# Fitting a nanobody to flavodoxin

The nanobody covers a patch of flavodoxin where a helical face meets neighbouring loops, one of which carries a pair of tryptophans. All structures and binding effects here are computed rather than measured, and may be mistaken.

Target sequence: MAAGCGTSEKKAEKPDAKPAVKTETATKKAEAASSPGGKKILVAYFSRTGEEYNVGVITKGNTAVVADAIADLTGADKFEIKTVKPYPQNYRETTDIAKKELQDNARPKIVGKPENLKDYDTVFLGYPIWWSDLPMAVYTFLESNDFNGKTIIPFCTSAGSYMTGKESRIADHAKGATVLNKGLGLPGRMSQEDPKAVKNEVEKWLKDIGY

Starting nanobody: EVQLVESGGGLVQPGGSLRLSCAASGRTIDLLILAWYRQAPGKGRELVAGIYFPGITDYADSVKGRFTISRDNAKNTLYLQMNSLRPEDTAVYYCVAKKADMSSDISGDASDYDYWGQGTLVTVSS

In silico complex, binder last:
Amino acid sequence: MAAGCGTSEKKAEKPDAKPAVKTETATKKAEAASSPGGKKILVAYFSRTGEEYNVGVITKGNTAVVADAIADLTGADKFEIKTVKPYPQNYRETTDIAKKELQDNARPKIVGKPENLKDYDTVFLGYPIWWSDLPMAVYTFLESNDFNGKTIIPFCTSAGSYMTGKESRIADHAKGATVLNKGLGLPGRMSQEDPKAVKNEVEKWLKDIGY
Amino acid sequence: EVQLVESGGGLVQPGGSLRLSCAASGRTIDLLILAWYRQAPGKGRELVAGIYFPGITDYADSVKGRFTISRDNAKNTLYLQMNSLRPEDTAVYYCVAKKADMSSDISGDASDYDYWGQGTLVTVSS
């Protein structure tokens, strides 16, 4: 229950700072999920909607499902990495654009930055596997933000192949961060067909890595 | 419909070098994940090295710095340059491939590879 019986919602509305959280008062968020030391956890992720490999047209991306499970279980805030120029809904067109981005070592522009990144000591970093690498937009995110002193914990979705770790690539592009060598990889199809199983796998993984 | 034929195996002394080749036919290799697997007597198959477009490579820890995977798309051929060979490198080496999609990755799970060559024996003997 709680004290905050009113509430929920929280004034809710708005998140808009001086107003609602100002809470006024408040808010039933995942208050108990603060990381050790009082700093918050962030889940930053890239995820695509539209026509997708082996699952048809999807409105919630495979990686977003995993990101939601992490946030639900840890109380983390979320930040979605979105490109300024959206990828097409058509899968083949997207694969061609992604291939050229990789060939050119491109850094597609992304929308915005996480607010108050300095307040997070742990960042879960999520992405689909694209051409055996991270999507180039995730490198934009890594290179345009300061991760010094932070822990980065990767997770990914793929076409069912066991993911080889991308931890060293992430570390090379996130100066000063510690990248955990125990990331999670899940089949993207699982996100659409059995999101409860996704949450179960995430929960087991979080226990294994101490969250 | 992809056929893979390995060559270049043989007997070599420790510290020596060999270059394995794998000729592919049936389709172009530019949309395939390609790899070398090996199987020592009495052991399971293990990934040695993999290569993907556009030259993304991965190596087993046991061969890093000694082996180099490469490909020549014009010749439809995969290579493995093996240097500083050790007795524990003795194995049958397989050229393998899988059809790939943007969402695919180089995999350490042998069951993910659709096409296998017949293998070439490398013996490193002191």

Numbering runs sequentially along each chain and follows no antibody scheme. Initially, the binder's CDR2 loop rests on target Lys99, Leu102, Gln103, Trp131 and Ser132. Its CDR3 loop reaches from target Tyr91 across Trp130 and Trp131 to Ala159 and Lys166. Each candidate is compared with the parent sequence, the best design so far.

## 1. M102F

The CDR3 mutation M102F is predicted to strengthen binding. Like methionine, phenylalanine lies against target Tyr91, Thr95, Trp130 and Trp131, with a backbone hydrogen bond to Trp131, but it exchanges Thr94 for Ala98. The binder shifts, and its Asp101 loses target Tyr53 and Tyr91. A rigid ring probably fills this aromatic pocket well enough to compensate. This candidate becomes the parent sequence.

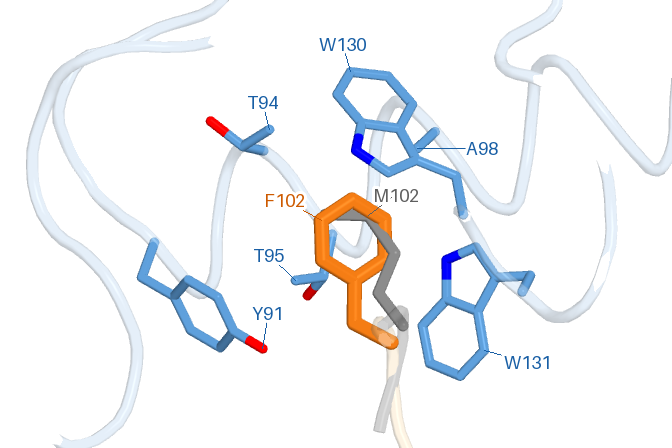
M102F, old side chain gray and new orange, with target residues including Tyr91, Trp130 and Trp131 in blue. Only one of the repeated predictions is pictured each time, with dashes for its possible hydrogen bonds; the discussion ignores those that don't recur across predictions.

## 2. F102H and D109I

With F102H and D109I, predicted affinity decreases sharply. Histidine brings polarity to the pocket-filling position, while isoleucine replaces an aspartate that grazes target Lys10 and Tyr162. The complex cannot be modelled reliably, so contacts cannot apportion the loss.

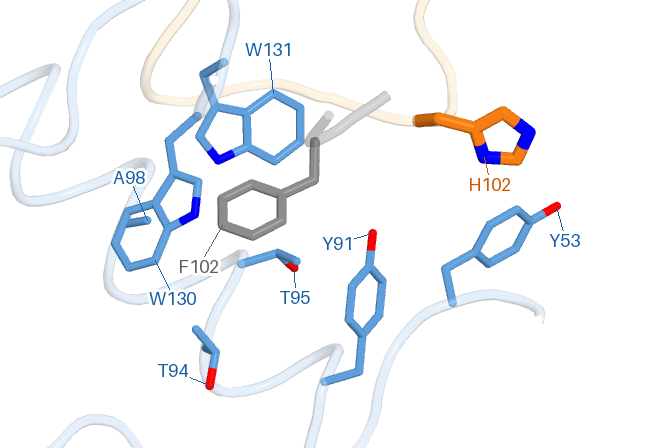
F102H overlaid on the parent's pose, near target Tyr91, Trp130 and Trp131.

## 3. I106L

The modelled interface deteriorates with I106L. Isoleucine brushes target Ser132 and Thr164, and leucine brushes Ser132 and Tyr162. Such faint contacts do not explain the decline.

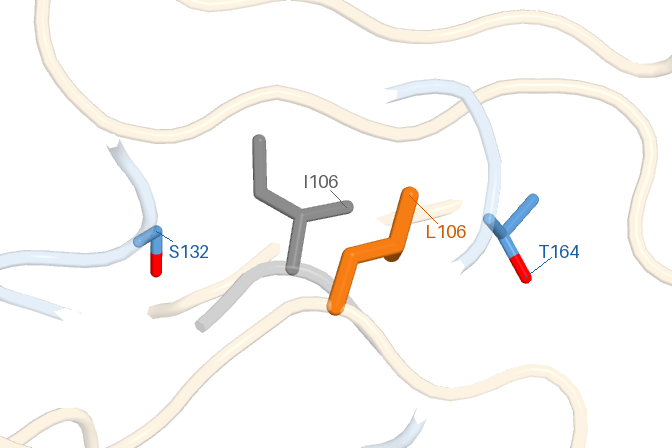
I106L beside target Ser132 and Thr164.

## 4. F53Y and D112Y

Together, F53Y and D112Y are predicted to weaken binding. As the binder moves, its residue 53 keeps target Lys99 but loses Leu102 and Trp131, and its residue 112 gives up light contact with target Gly160 and Ser161. Lost hydrophobic packing may matter, but either mutation could cause it.

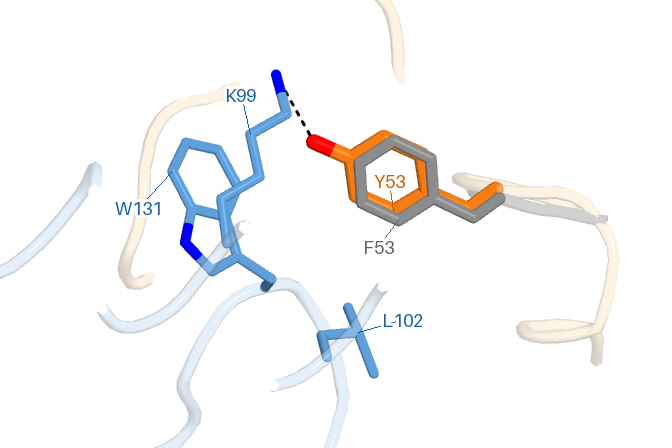
F53Y with target Lys99, Leu102 and Trp131.

## 5. F102Y

Predicted affinity decreases with F102Y. Tyrosine adds only a hydroxyl to the ring that sits among the target's aromatic residues. That group may lack room or a hydrogen-bond partner, though the placement is too uncertain to tell.

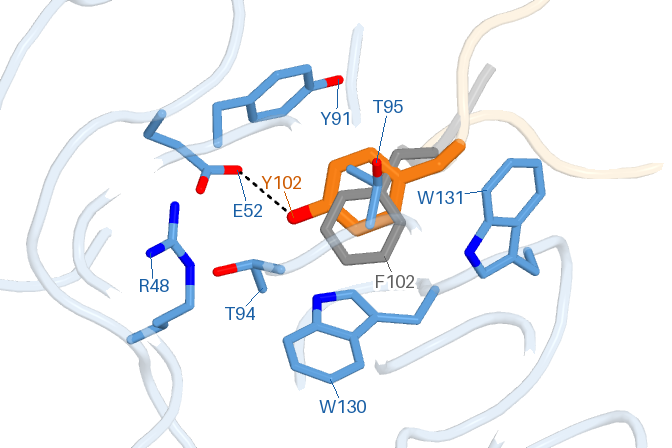
F102Y among target Tyr91, Thr95, Trp130 and Trp131.

## 6. S103G and G108S

When S103G and G108S are combined, the modelled interface deteriorates. In the parent sequence, Ser103 pairs backbone to backbone with target Ala159, and Gly108 skims target Thr164. Moving a flexible glycine could unsettle CDR3, but no dependable structure emerges to support that idea.

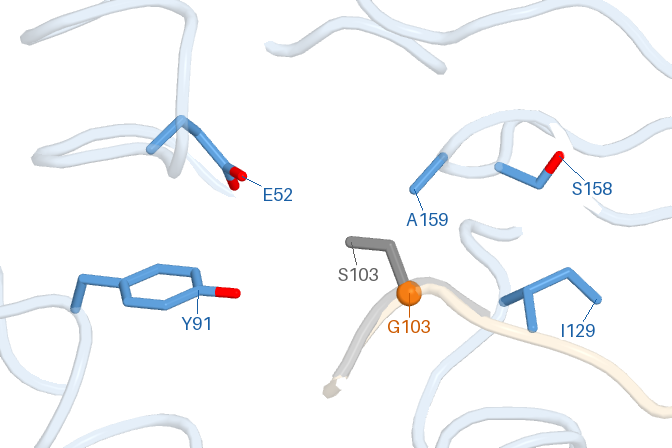
S103G near target Tyr91, Ser158 and Ala159.

## 7. I33Y

In CDR1, I33Y is predicted to weaken binding. The larger side chain remains peripheral, grazing target Trp131 as well as Ser132, but the binder repositions. It gains contacts with target Tyr91, Leu102 and Gln103, while binder Tyr52 leaves Trp131 and binder Ser104 loses its backbone hydrogen bond to Ser132. The losses on the tryptophan loop may outweigh the gains.

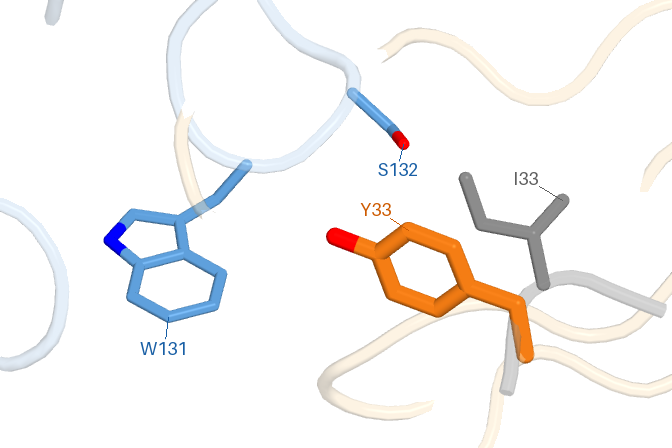
I33Y beside target Trp131 and Ser132.

## 8. F102H

With F102H alone, predicted affinity decreases. Histidine keeps the aromatic neighbours and backbone bond, and adds a hydrogen bond to target Thr95, but loses Ala98. Binder Asp101 also regains target Tyr53. Burying a polar ring probably costs more than these contacts repay. The steeper fall in candidate 2 suggests that D109I does additional harm.

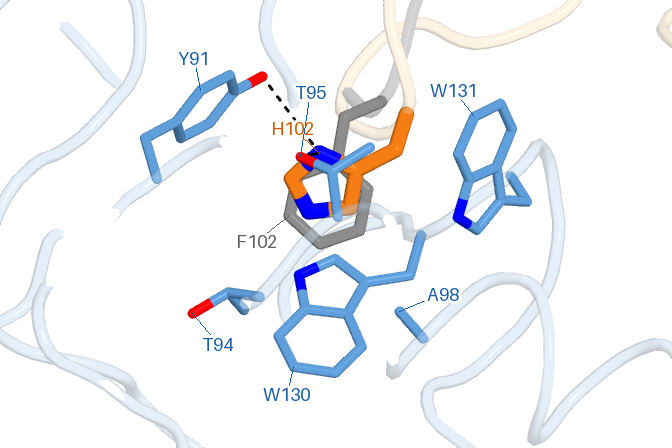
F102H with target Thr95, Ala98, Trp130 and Trp131.

## 9. F102Y and D109Y

Pairing F102Y with D109Y is predicted to weaken binding severely. Neither new side chain can be placed with confidence. Again, replacing binder Asp109 deepens the loss seen with a position 102 mutation alone. Its charge or its influence on loop shape may matter more than its slight contacts imply.

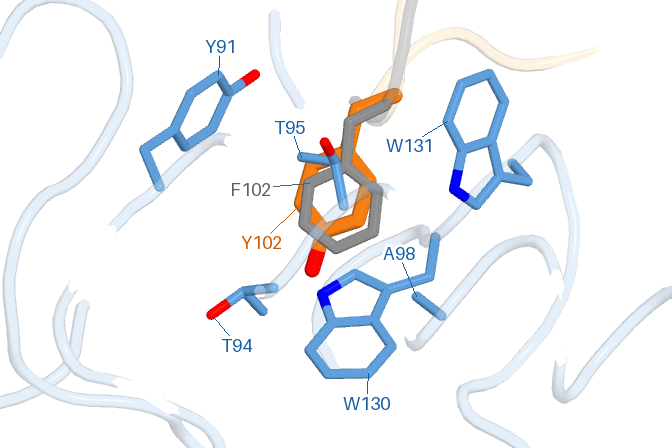
F102Y near target Tyr91, Ala98, Trp130 and Trp131.

## 10. Y52V

Y52V leaves predicted affinity essentially unchanged. Valine keeps tyrosine's contact with target Ser132 but no longer reaches Trp131, suggesting that the large ring contributes little overall. The parent sequence still carries only M102F.

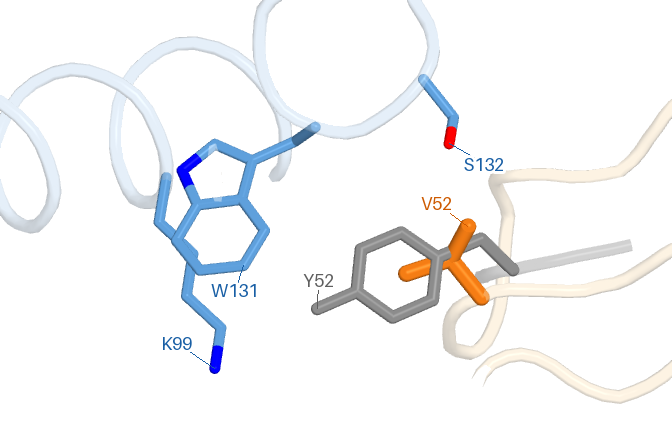
Y52V with target Lys99, Trp131 and Ser132.

## 11. Y52N and D58A

With Y52N and D58A, the modelled interface improves greatly. Binder Asn52 gives up target Trp131 but stays against Ser132 and hydrogen-bonds to its backbone. Binder Ala58 still touches target Thr164, without aspartate's hydrogen bond. The pose adjusts, bringing binder Pro54 onto target Leu102, Ser132 and Asp133, while binder Asp105 leaves target Ile129.

A short amide may let CDR2 settle against the loop's exposed backbone, although this candidate cannot separate the mutations. Both enter the parent sequence.

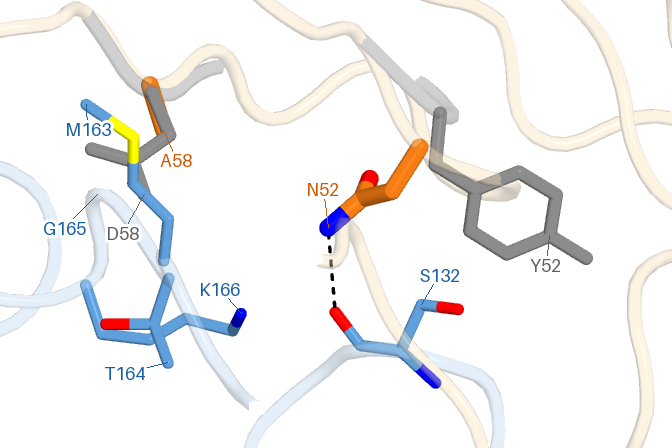
Y52N and D58A near target Ser132 and Thr164, with the old binder overlaid on the new pose.

## 12. Y59W

Predicted affinity holds about steady with Y59W. Neither ring makes lasting contact with the target, so the extra bulk presumably has nothing to engage. The mutation is not kept.

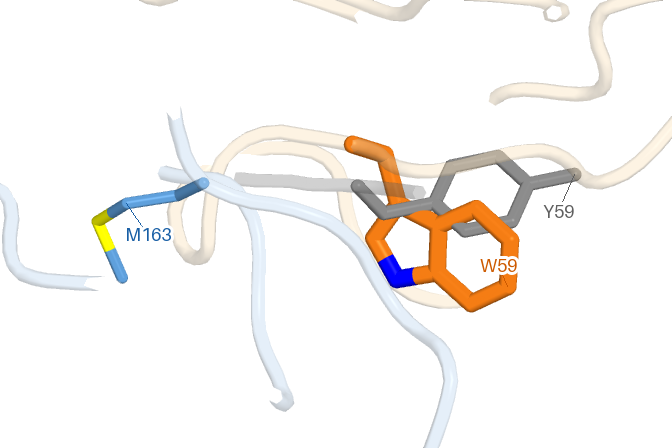
Y59W shown with target Met163.

## 13. D105Q and I106T

D105Q with I106T makes the modelled interface deteriorate badly. In the parent sequence, Asp105 rests on target Ser132 and forms a salt bridge with Lys166, while Ile106 lightly meets target Ser161, Tyr162 and Met163. Neutral glutamine cannot preserve that charge pairing, a plausible cause, but the new arrangement is unresolved and threonine may contribute.

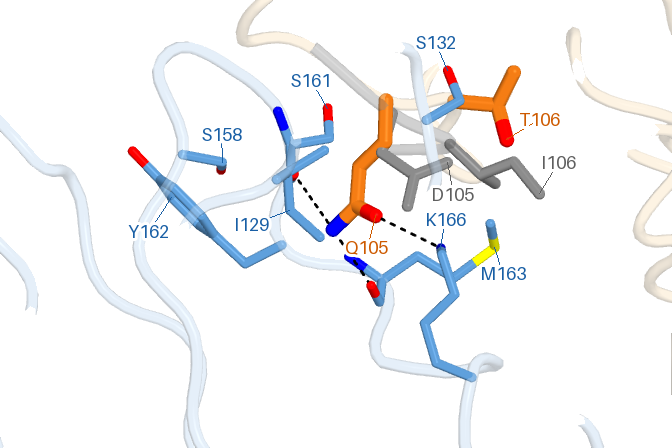
D105Q and I106T with target Ser132, Met163 and Lys166.

## 14. N52T and D105Q

N52T and D105Q bring a large decrease in predicted affinity. Binder Thr52 touches target Ser132 without asparagine's hydrogen bond. Binder Gln105 lies against target Ile129 and hydrogen-bonds to Ser158 and Lys166, but the salt bridge is gone. The binder shifts, drawing its Pro54 off target Ser132 and Asp133. Both candidates containing D105Q fare poorly, which points to the charge without isolating it.

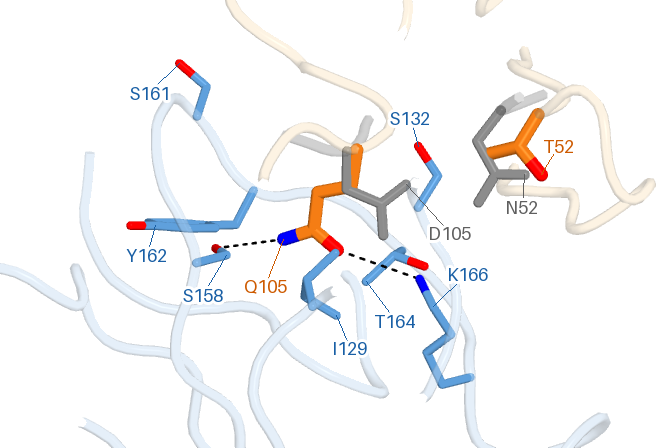
N52T and D105Q with target Ser132, Ser158 and Lys166.

## 15. F53Y

Predicted affinity increases with F53Y alone. The ring keeps target Leu102 and Trp131, loses Lys99 and gains no hydrogen bond, so the contacts leave the benefit unexplained. The contrast with candidate 4 could reflect D112Y there or the remodelled CDR2 here. Tyr53 joins the parent sequence.

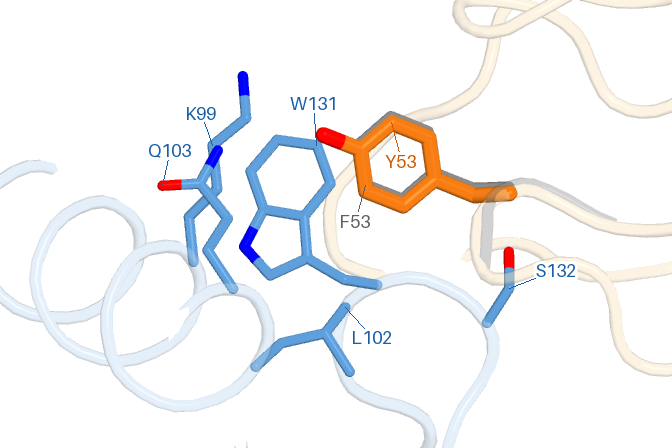
F53Y beside target Lys99, Leu102 and Trp131.

## 16. A58D

The reversion A58D makes little difference to the modelled interface. Alanine now only skirts target Met163, Thr164 and Gly165, whereas aspartate rests on Thr164 and hydrogen-bonds to the Gly165 backbone. This indifference suggests that Y52N supplies most of the gain in candidate 11. The parent sequence keeps Ala58.

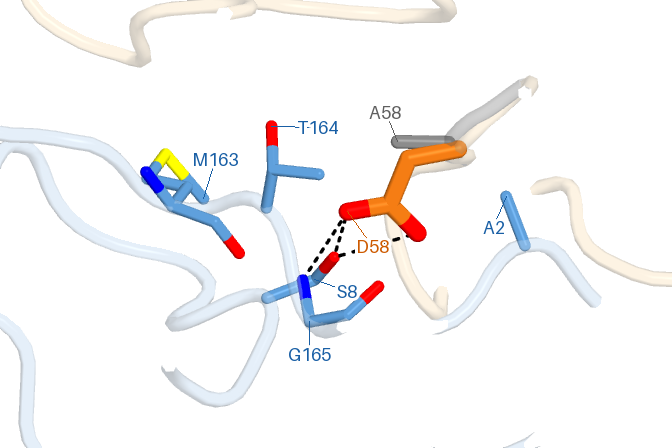
A58D near target Met163, Thr164 and Gly165, with the old binder overlaid on the new pose.

## What the predictions favor

The best design is candidate 15, which carries Y52N, F53Y, D58A and M102F and is predicted to bind far better than the starting nanobody.

Final sequence: EVQLVESGGGLVQPGGSLRLSCAASGRTIDLLILAWYRQAPGKGRELVAGINYPGITAYADSVKGRFTISRDNAKNTLYLQMNSLRPEDTAVYYCVAKKADFSSDISGDASDYDYWGQGTLVTVSS

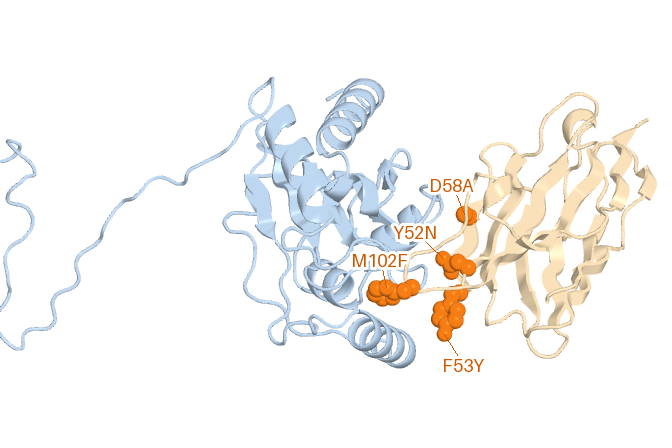
The final complex, with the target pale blue, the binder pale orange and the mutated side chains as orange spheres.

In CDR3, the predictions favor a nonpolar aromatic ring at binder position 102, set among target Tyr91, Thr95, Ala98, Trp130 and Trp131. Beside it, binder Ser103 and Ser104 make backbone hydrogen bonds with target Ala159 and Ser132. A negative charge at binder position 105 appears to suit target Lys166, and binder Ile106 lies against target Met163.

In CDR2, they favor a compact hydrogen-bonding asparagine at position 52, facing the target's Ser132 backbone, followed by tyrosine and proline against target Leu102. Binder Ile56 covers target Asp133, Lys166 and Arg169, while binder positions 58 and 59 tolerate the alternatives tried.

The models disfavor polar rings at binder position 102, tyrosine at 33 and leucine at 106. Replacing binder Ser103, Asp105 or Asp109 also looks unfavorable, though that evidence comes only from paired mutations.